# A nanobody against a bacterial GCN5 family acetyltransferase

The target is a bacterial GCN5 family acetyltransferase.

Target sequence: MTTSPYPIAISPDQVGEYPALTKSGGGYFYDDVLEYRVWVHPHAGGEDLHDGDDYYYAFATFEDAAECSNETPGAEQPLVLVRQFESINEPSPGVFEHYTTERITEWRVEWLADCKRTAASIPDFLKSRAR

Starting nanobody, numbered sequentially rather than by an antibody scheme: QVQLQESGGGLVQAGGSLRLSCAASGTTSRINYMGWYRQAPGKERELVAGIIRSGSTEYADSVKSRFTISRDNAKNTVYLQMNSLKPEDTAVYYCAARTAGAGRIWYWGQGTQVTVSS

Predicted complex (target, then binder):
Amino acid sequence: MTTSPYPIAISPDQVGEYPALTKSGGGYFYDDVLEYRVWVHPHAGGEDLHDGDDYYYAFATFEDAAECSNETPGAEQPLVLVRQFESINEPSPGVFEHYTTERITEWRVEWLADCKRTAASIPDFLKSRAR
Amino acid sequence: QVQLQESGGGLVQAGGSLRLSCAASGTTSRINYMGWYRQAPGKERELVAGIIRSGSTEYADSVKSRFTISRDNAKNTVYLQMNSLKPEDTAVYYCAARTAGAGRIWYWGQGTQVTVSS
């Protein structure tokens, strides 16, 4: 019996139903893991399933995504789609602003560590950066 | 490259039971959904039951409470336990598998005949 160090998708029955296009940027903290993604590139040796277009498979767990990535030619390492109910914008270097607009972003899976948002995460972040 | 192989079909009396199995092989890690569809002569293929890797299920109204779908993720195998069979359940039963994500891909088995005699 093993357990994943990566969260299972918050709504497993919605895996694959999220938009392919997502916002760029990190936002510093996440609220939910929505799905893990394995992008496949025909031009990099992947199977051509959609007239040369890149495509992805979606998973509820990191373990399933990693297995797919390892056995699929032309596949990237897994990414993770996260939902942020609040985010931190940096409109100028060193200037940070708190936004409460929900967004969905595609992250590297390594960014999940220590970045789960709590009620104090953004207030503490902003206070630590105020001068 | 996913292949699906059904088994367990056959002839059974009304009120009887059958258990269908479908084993997936090939690059099975990409499969999220597995399920059963059926097609009677002269009719459209219709959903019977489906299950995703997390265990969430769906059923056609006509088979609820009589059929149970289950899945063994380690064996990449889906099962359909069919109880209280009726003549109207007579059909070719097809195993189906589907990826999740952009550009969804369906895979289909060749089908197994289920015949329920009155």
């Amino acid at each position: 019996m093993t357990t994943s160090p990566y969260p299972i998708a918050i709504s497993p029955d919605q895996v694959g139903e999220y938009p392919a296009l997502t916002k760029s940027g990190g936002g510093y903290f996440y609220d939910d893991v929505l799905e893990y993604r394995v992008w496949v590139h025909p031009h990099a040796g992947g199977e051509d399933l959609h007239d040369g277009d890149d495509y992805y498979y979606a998973f509820a767990t990191f373990e399933d995504a990693a297995e797919c990535s390892n056995e699929t030619p032309g596949a990237e390492q897994p990414l993770v789609l996260v939902r942020q109910f609040e985010s931190i914008n940096e409109p100028s270097p060193g200037v940070f602003e708190h936004y409460t607009t929900e967004r969905i972003t595609e992250w590297r899976v390594e960014w999940l560590a220590d970045c789960k948002r709590t009620a104090a995460s953004i207030p503490d972040f902003l206070k630590s950066r105020a001068r | 490259q996913v292949q699906l192989q059904e088994s367990g079909g056959g002839l059974v009396q009304a009120g009887g039971s059958l258990r269908l199995s479908c084993a997936a092989s090939g690059t099975t890690s990409r499969i999220n959904y597995m399920g059963w569809y059926r097609q009677a002569p002269g009719k459209e293929r219709e959903l019977v039951a489906g299950i995703i890797r997390s265990g969430s299920t769906e059923y056609a109204d006509s088979v609820k409470s009589r059929f149970t779908i289950s899945r063994d993720n380690a064996k990449n195998t889906v099962y359909l336990q069919m109880n209280s069979l009726k003549p109207e359940d007579t059909a070719v039963y097809y195993c189906a598998a589907r990826t999740a994500g952009a550009g969804r891909i369906w895979y289909w088995g060749q089908g197994t005949q289920v015949t329920v005699s009155s």

All structures and outcomes described here were computed, and none was measured.

## Design 1: R104H

The R104H variant was predicted to bind the target less tightly than the starting nanobody. Arg104, in the binder's CDR3, had formed a salt bridge with Glu17 in a target loop, whereas the variant could not be placed with confidence. Histidine is shorter and mostly uncharged at neutral pH, so it was probably a poor partner for the carboxylate. Arg104 was kept.

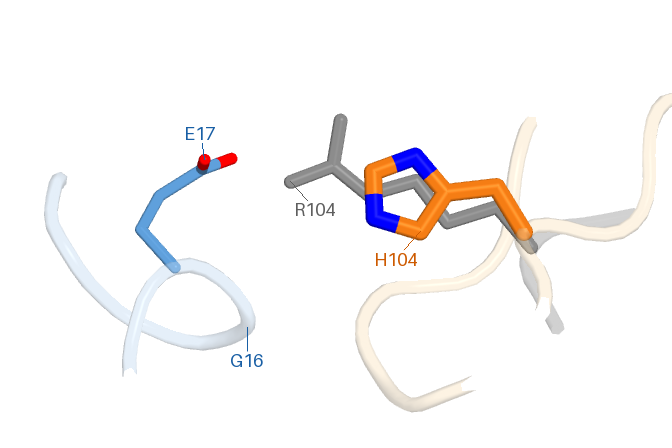
R104H near target Gly16 and Glu17, with the old side chain gray, the new one orange and target residues blue. In every panel, a dashed line is a polar contact in that particular model; the description keeps to bonds found in a majority of the models.

## Design 2: G101E/R104S

When G101E/R104S was introduced, the predicted complex was weaker than the starting one. Gly101 of CDR3 had only grazed the target's Gly16, Tyr56 and Ala58. The variant had no reliable binding geometry, and either crowding by glutamate or removal of the Arg104 charge could have been responsible. Both swaps were dropped.

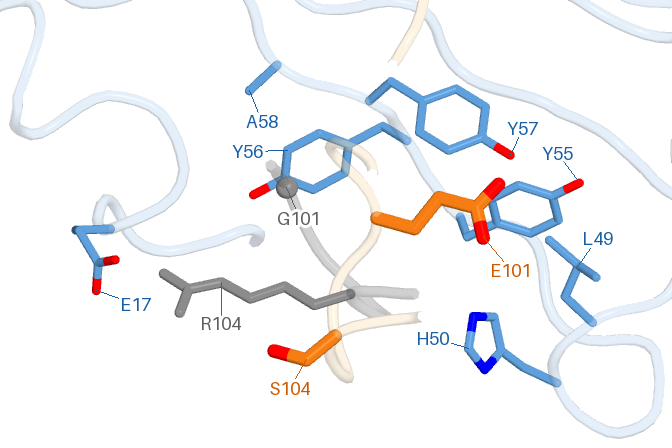
G101E/R104S laid onto the earlier design's pose, with target Glu17, Leu49, His50 and Tyr55 to Ala58.

## Design 3: R53K

The modelled grip of the R53K variant on the target tightened. Arg53 in CDR2 had made only glancing contact with Asp64, on a target helix, but lysine formed a salt bridge with it. Since both side chains are positive, the gain probably came from better placement of the charge. This became the best design so far.

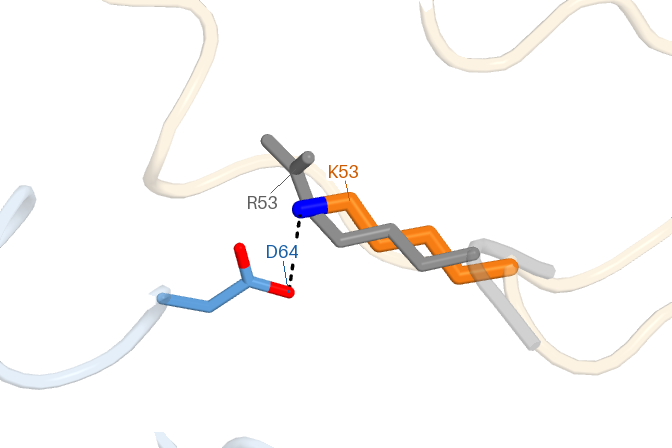
R53K beside target Asp64.

## Design 4: R30I

The R30I variant was expected to bind less tightly than the best design so far. Arginine and isoleucine at this CDR1 position both packed against the target's Tyr57, so that contact did not explain the difference. In the starting model, however, Arg30 had also hydrogen-bonded to Tyr57 and paired with target Glu47, which an isoleucine side chain cannot do. Arg30 stayed.

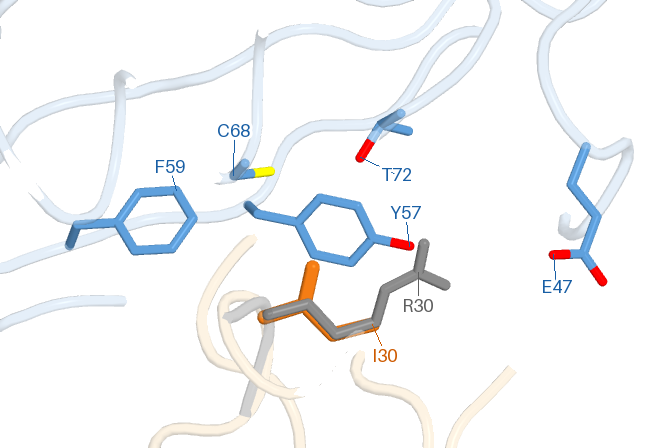
R30I among target Glu47, Tyr57, Phe59, Cys68 and Thr72.

## Design 5: R30I/A102P

With R30I/A102P, the computed complex was far weaker than that of the best design so far. Ala102 in CDR3 had rested against Tyr56 of a target strand and shared a backbone-to-backbone hydrogen bond with it. The variant's position on the target was uncertain.

Because R30I alone had cost less, proline probably added to the damage. It lacks an amide hydrogen and restricts the backbone, both potential liabilities when pairing with a strand. Neither swap was retained.

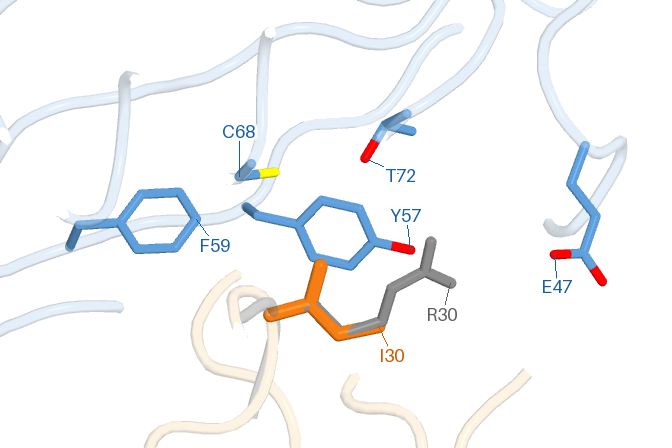
The R30I swap of this pair, with target Glu47, Tyr57, Phe59, Cys68 and Thr72.

## Design 6: T99I/G101M

The predicted grip of the T99I/G101M variant loosened greatly. Thr99 in CDR3 had packed on the target's Tyr57, while Gly101 lay close to the same strand. No dependable pose emerged for the variant. The added bulk may have kept the loop from settling there, although the two effects could not be separated. Both swaps were discarded.

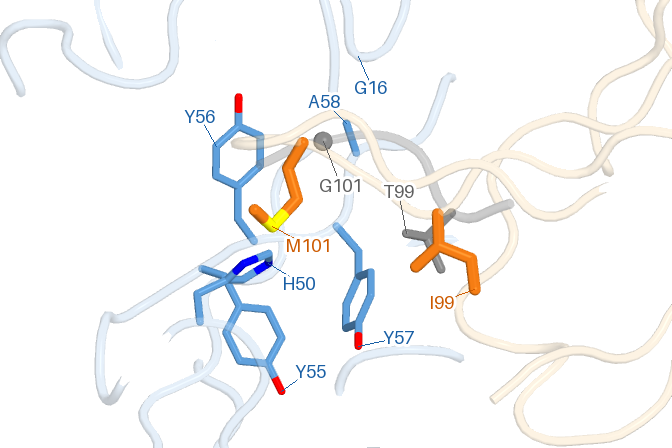
T99I/G101M with target Gly16, His50 and Tyr55 to Ala58.

## Design 7: S54R

The S54R variant was predicted to bind far more tightly than the best design so far. Ser54 in CDR2 had touched the target's Pro12. Arginine instead lay against target Ala60 and Thr61 and formed a salt bridge with Asp64. Nearby, the binder's Lys53 gained packing against Asp64, and its Ser56 gained a hydrogen bond to target Asp13 involving the backbone.

A long, positive side chain apparently suited this acidic patch and helped seat the rest of CDR2. The swap was carried forward alongside R53K.

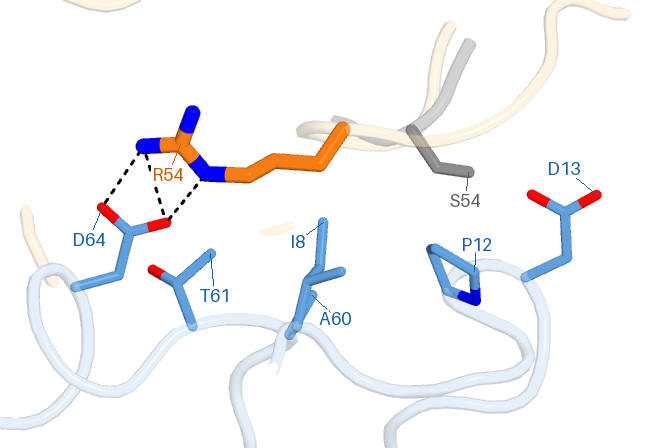
S54R with target Ile8, Pro12, Asp13, Ala60, Thr61 and Asp64.

## Design 8: A102M/G103Y

When A102M/G103Y was added to CDR3, the modelled complex became tighter. Met102 preserved alanine's packing and backbone hydrogen bond with target Tyr56, and also reached Trp39 and Tyr55. Gly103 had only brushed the target's His50, whereas Tyr103 packed against Leu49 and Tyr55.

The larger side chains probably covered aromatic and aliphatic surface that the small ones had left unused, though this design could not apportion the credit. Both joined the best design so far.

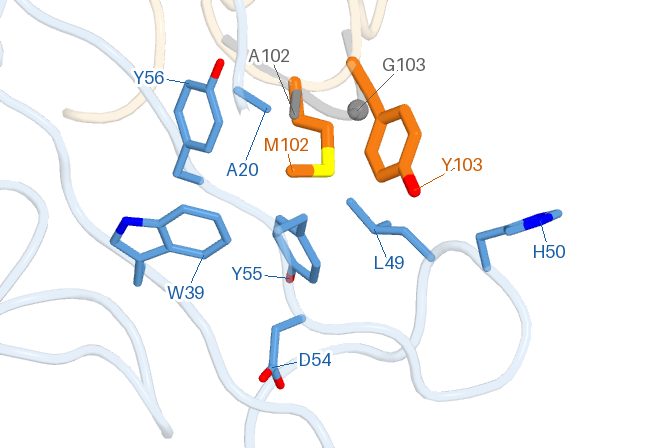
A102M/G103Y with target Ala20, Trp39, Leu49, His50, Asp54, Tyr55 and Tyr56.

## Design 9: R54S

The computed grip of the R54S variant loosened relative to Design 8. Serine returned to the target's Pro12, giving up arginine's contacts with Ala60, Thr61 and Asp64. The backbone hydrogen bond between binder Ser56 and target Asp13 also disappeared. This reversal suggested that Arg54 still mattered after CDR3 had been enlarged, and it was kept.

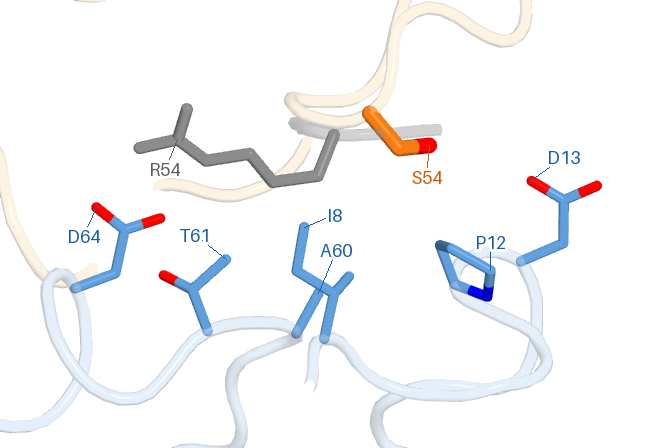
R54S with target Ile8, Pro12, Asp13, Ala60, Thr61 and Asp64.

## Design 10: Y103Q

The Y103Q variant was expected to bind less tightly than the best design so far. Glutamine touched the same target residues, Leu49 and Tyr55, and the binder's Met102 even gained contact with target Ala20, so the contacts alone did not account for the loss. A broad aromatic ring plausibly fitted this surface better than a flexible polar amide. Tyr103 remained.

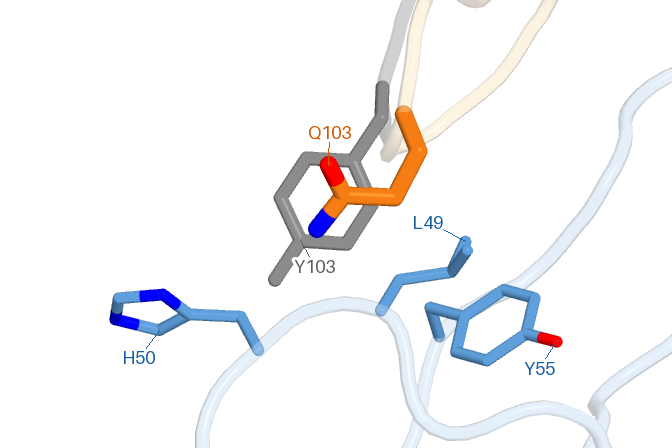
Y103Q with target Leu49, His50 and Tyr55.

## Design 11: R54P

With R54P in place, the predicted complex was far weaker. Like serine, proline packed on the target's Pro12 rather than on Ala60 and Thr61, and made no salt bridge with Asp64. Target Asp13 lost both its backbone hydrogen bond with binder Ser56 and its packing against binder Ile52. Proline's rigidity may have distorted CDR2, which would explain why it fared worse than serine. The swap was rejected.

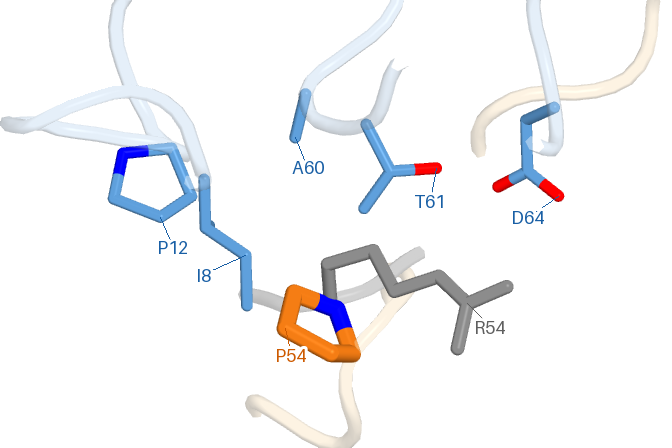
R54P with target Ile8, Pro12, Ala60, Thr61 and Asp64.

## Design 12: G101Q

The modelled grip of the G101Q variant loosened sharply. Glycine had lightly touched target Gly16, Tyr56, Tyr57 and Ala58, and glutamine merely skimmed the two tyrosines. The larger losses lay elsewhere: binder Met102 lost its backbone hydrogen bond with target Tyr56, binder Ala100 left target Val15, and binder Arg54 left target Ala60.

Gly101 was retained. Its small size or backbone freedom probably let its neighbours reach the target, a reading consistent with Designs 2 and 6.

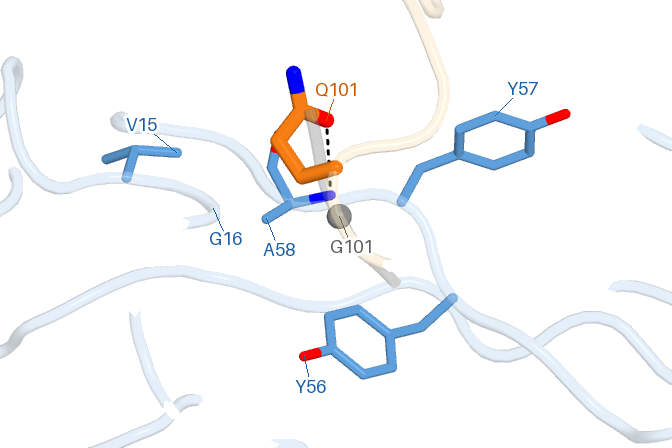
G101Q with target Val15, Gly16, Tyr56, Tyr57 and Ala58.

## Design 13: S56Y/G101V

The S56Y/G101V variant was predicted to bind far less tightly than the best design so far, and it could not be positioned reliably. The binder's Ser56 had made both backbone and side-chain hydrogen bonds with target Asp13, a geometry that tyrosine would be unlikely to reproduce. Valine also put a branched side chain at the closely fitting position 101. Either could have caused the loss, and neither was kept.

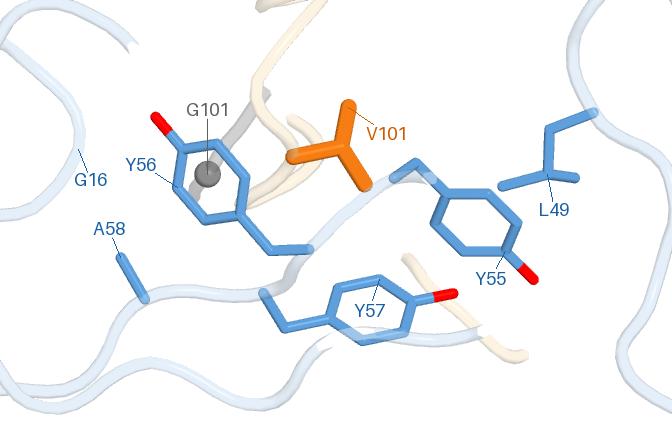
The G101V swap of this pair, with target Gly16, Leu49 and Tyr55 to Ala58.

## Design 14: S29A

When S29A was introduced, the computed complex was about as tight as before. Ser29 in CDR1 had packed against Glu67 and Cys68 on a target helix and hydrogen-bonded to Glu71. Alanine lost the side-chain hydrogen bond but kept the backbone one and packed on all three residues. The hydroxyl therefore seemed to contribute little overall. With no clear gain, Ser29 stayed.

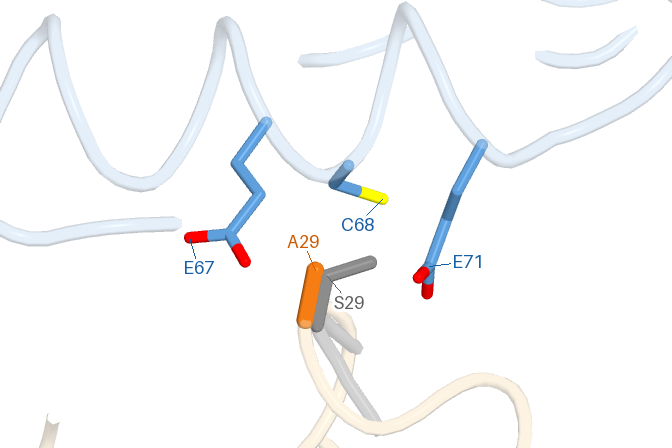
S29A with target Glu67, Cys68 and Glu71.

## Design 15: T27V

The predicted grip of the T27V variant neither tightened nor loosened appreciably. Threonine and valine at this CDR1 position both packed on the target's Glu71. Their shapes are similar, suggesting that the contact did not depend on a hydroxyl. The swap was not adopted.

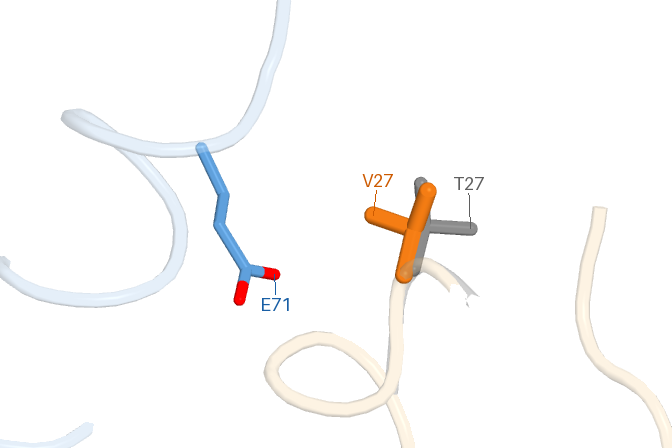
T27V beside target Glu71.

## What this target wants from a binder

The best design overall was Design 8, carrying R53K/S54R/A102M/G103Y. It was predicted to bind far more tightly than the starting nanobody, with a confidently modelled interface.

Final sequence: QVQLQESGGGLVQAGGSLRLSCAASGTTSRINYMGWYRQAPGKERELVAGIIKRGSTEYADSVKSRFTISRDNAKNTVYLQMNSLKPEDTAVYYCAARTAGMYRIWYWGQGTQVTVSS

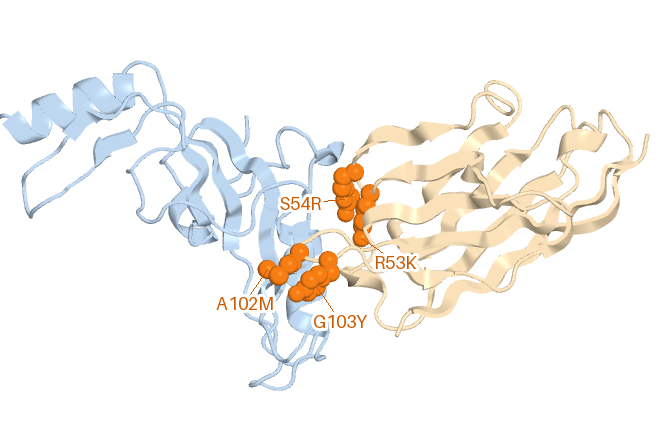
The whole final complex, with the target pale blue, the binder pale orange and side chains that differ from the start as orange spheres.

The predictions favored positive side chains facing the target's acidic residues. Binder Lys53 and Arg54 converged on target Asp64, while binder Arg104 paired with Glu17 and binder Arg30 with Glu47. Arg54 gave the largest single gain, probably helped by its support of the Ile52 and Ser56 contacts with target Asp13.

In CDR3, they favored a loop lying close against the target strand, with backbone hydrogen bonds from binder Ala100 and Met102 to target Ala58 and Tyr56, and glycine between them at 101. Methionine at 102 and an aromatic ring at 103 suited the target surface formed by Trp39, Leu49, Tyr55 and Tyr56. In CDR1, positions 27 and 29 each tolerated a similarly sized nonpolar residue.

The models argued against replacing the arginines at 30, 54 or 104, adding a side chain at 101, or exchanging Tyr103 for glutamine. Proline was disfavored at 54 and probably at 102, although the latter was seen only alongside another swap.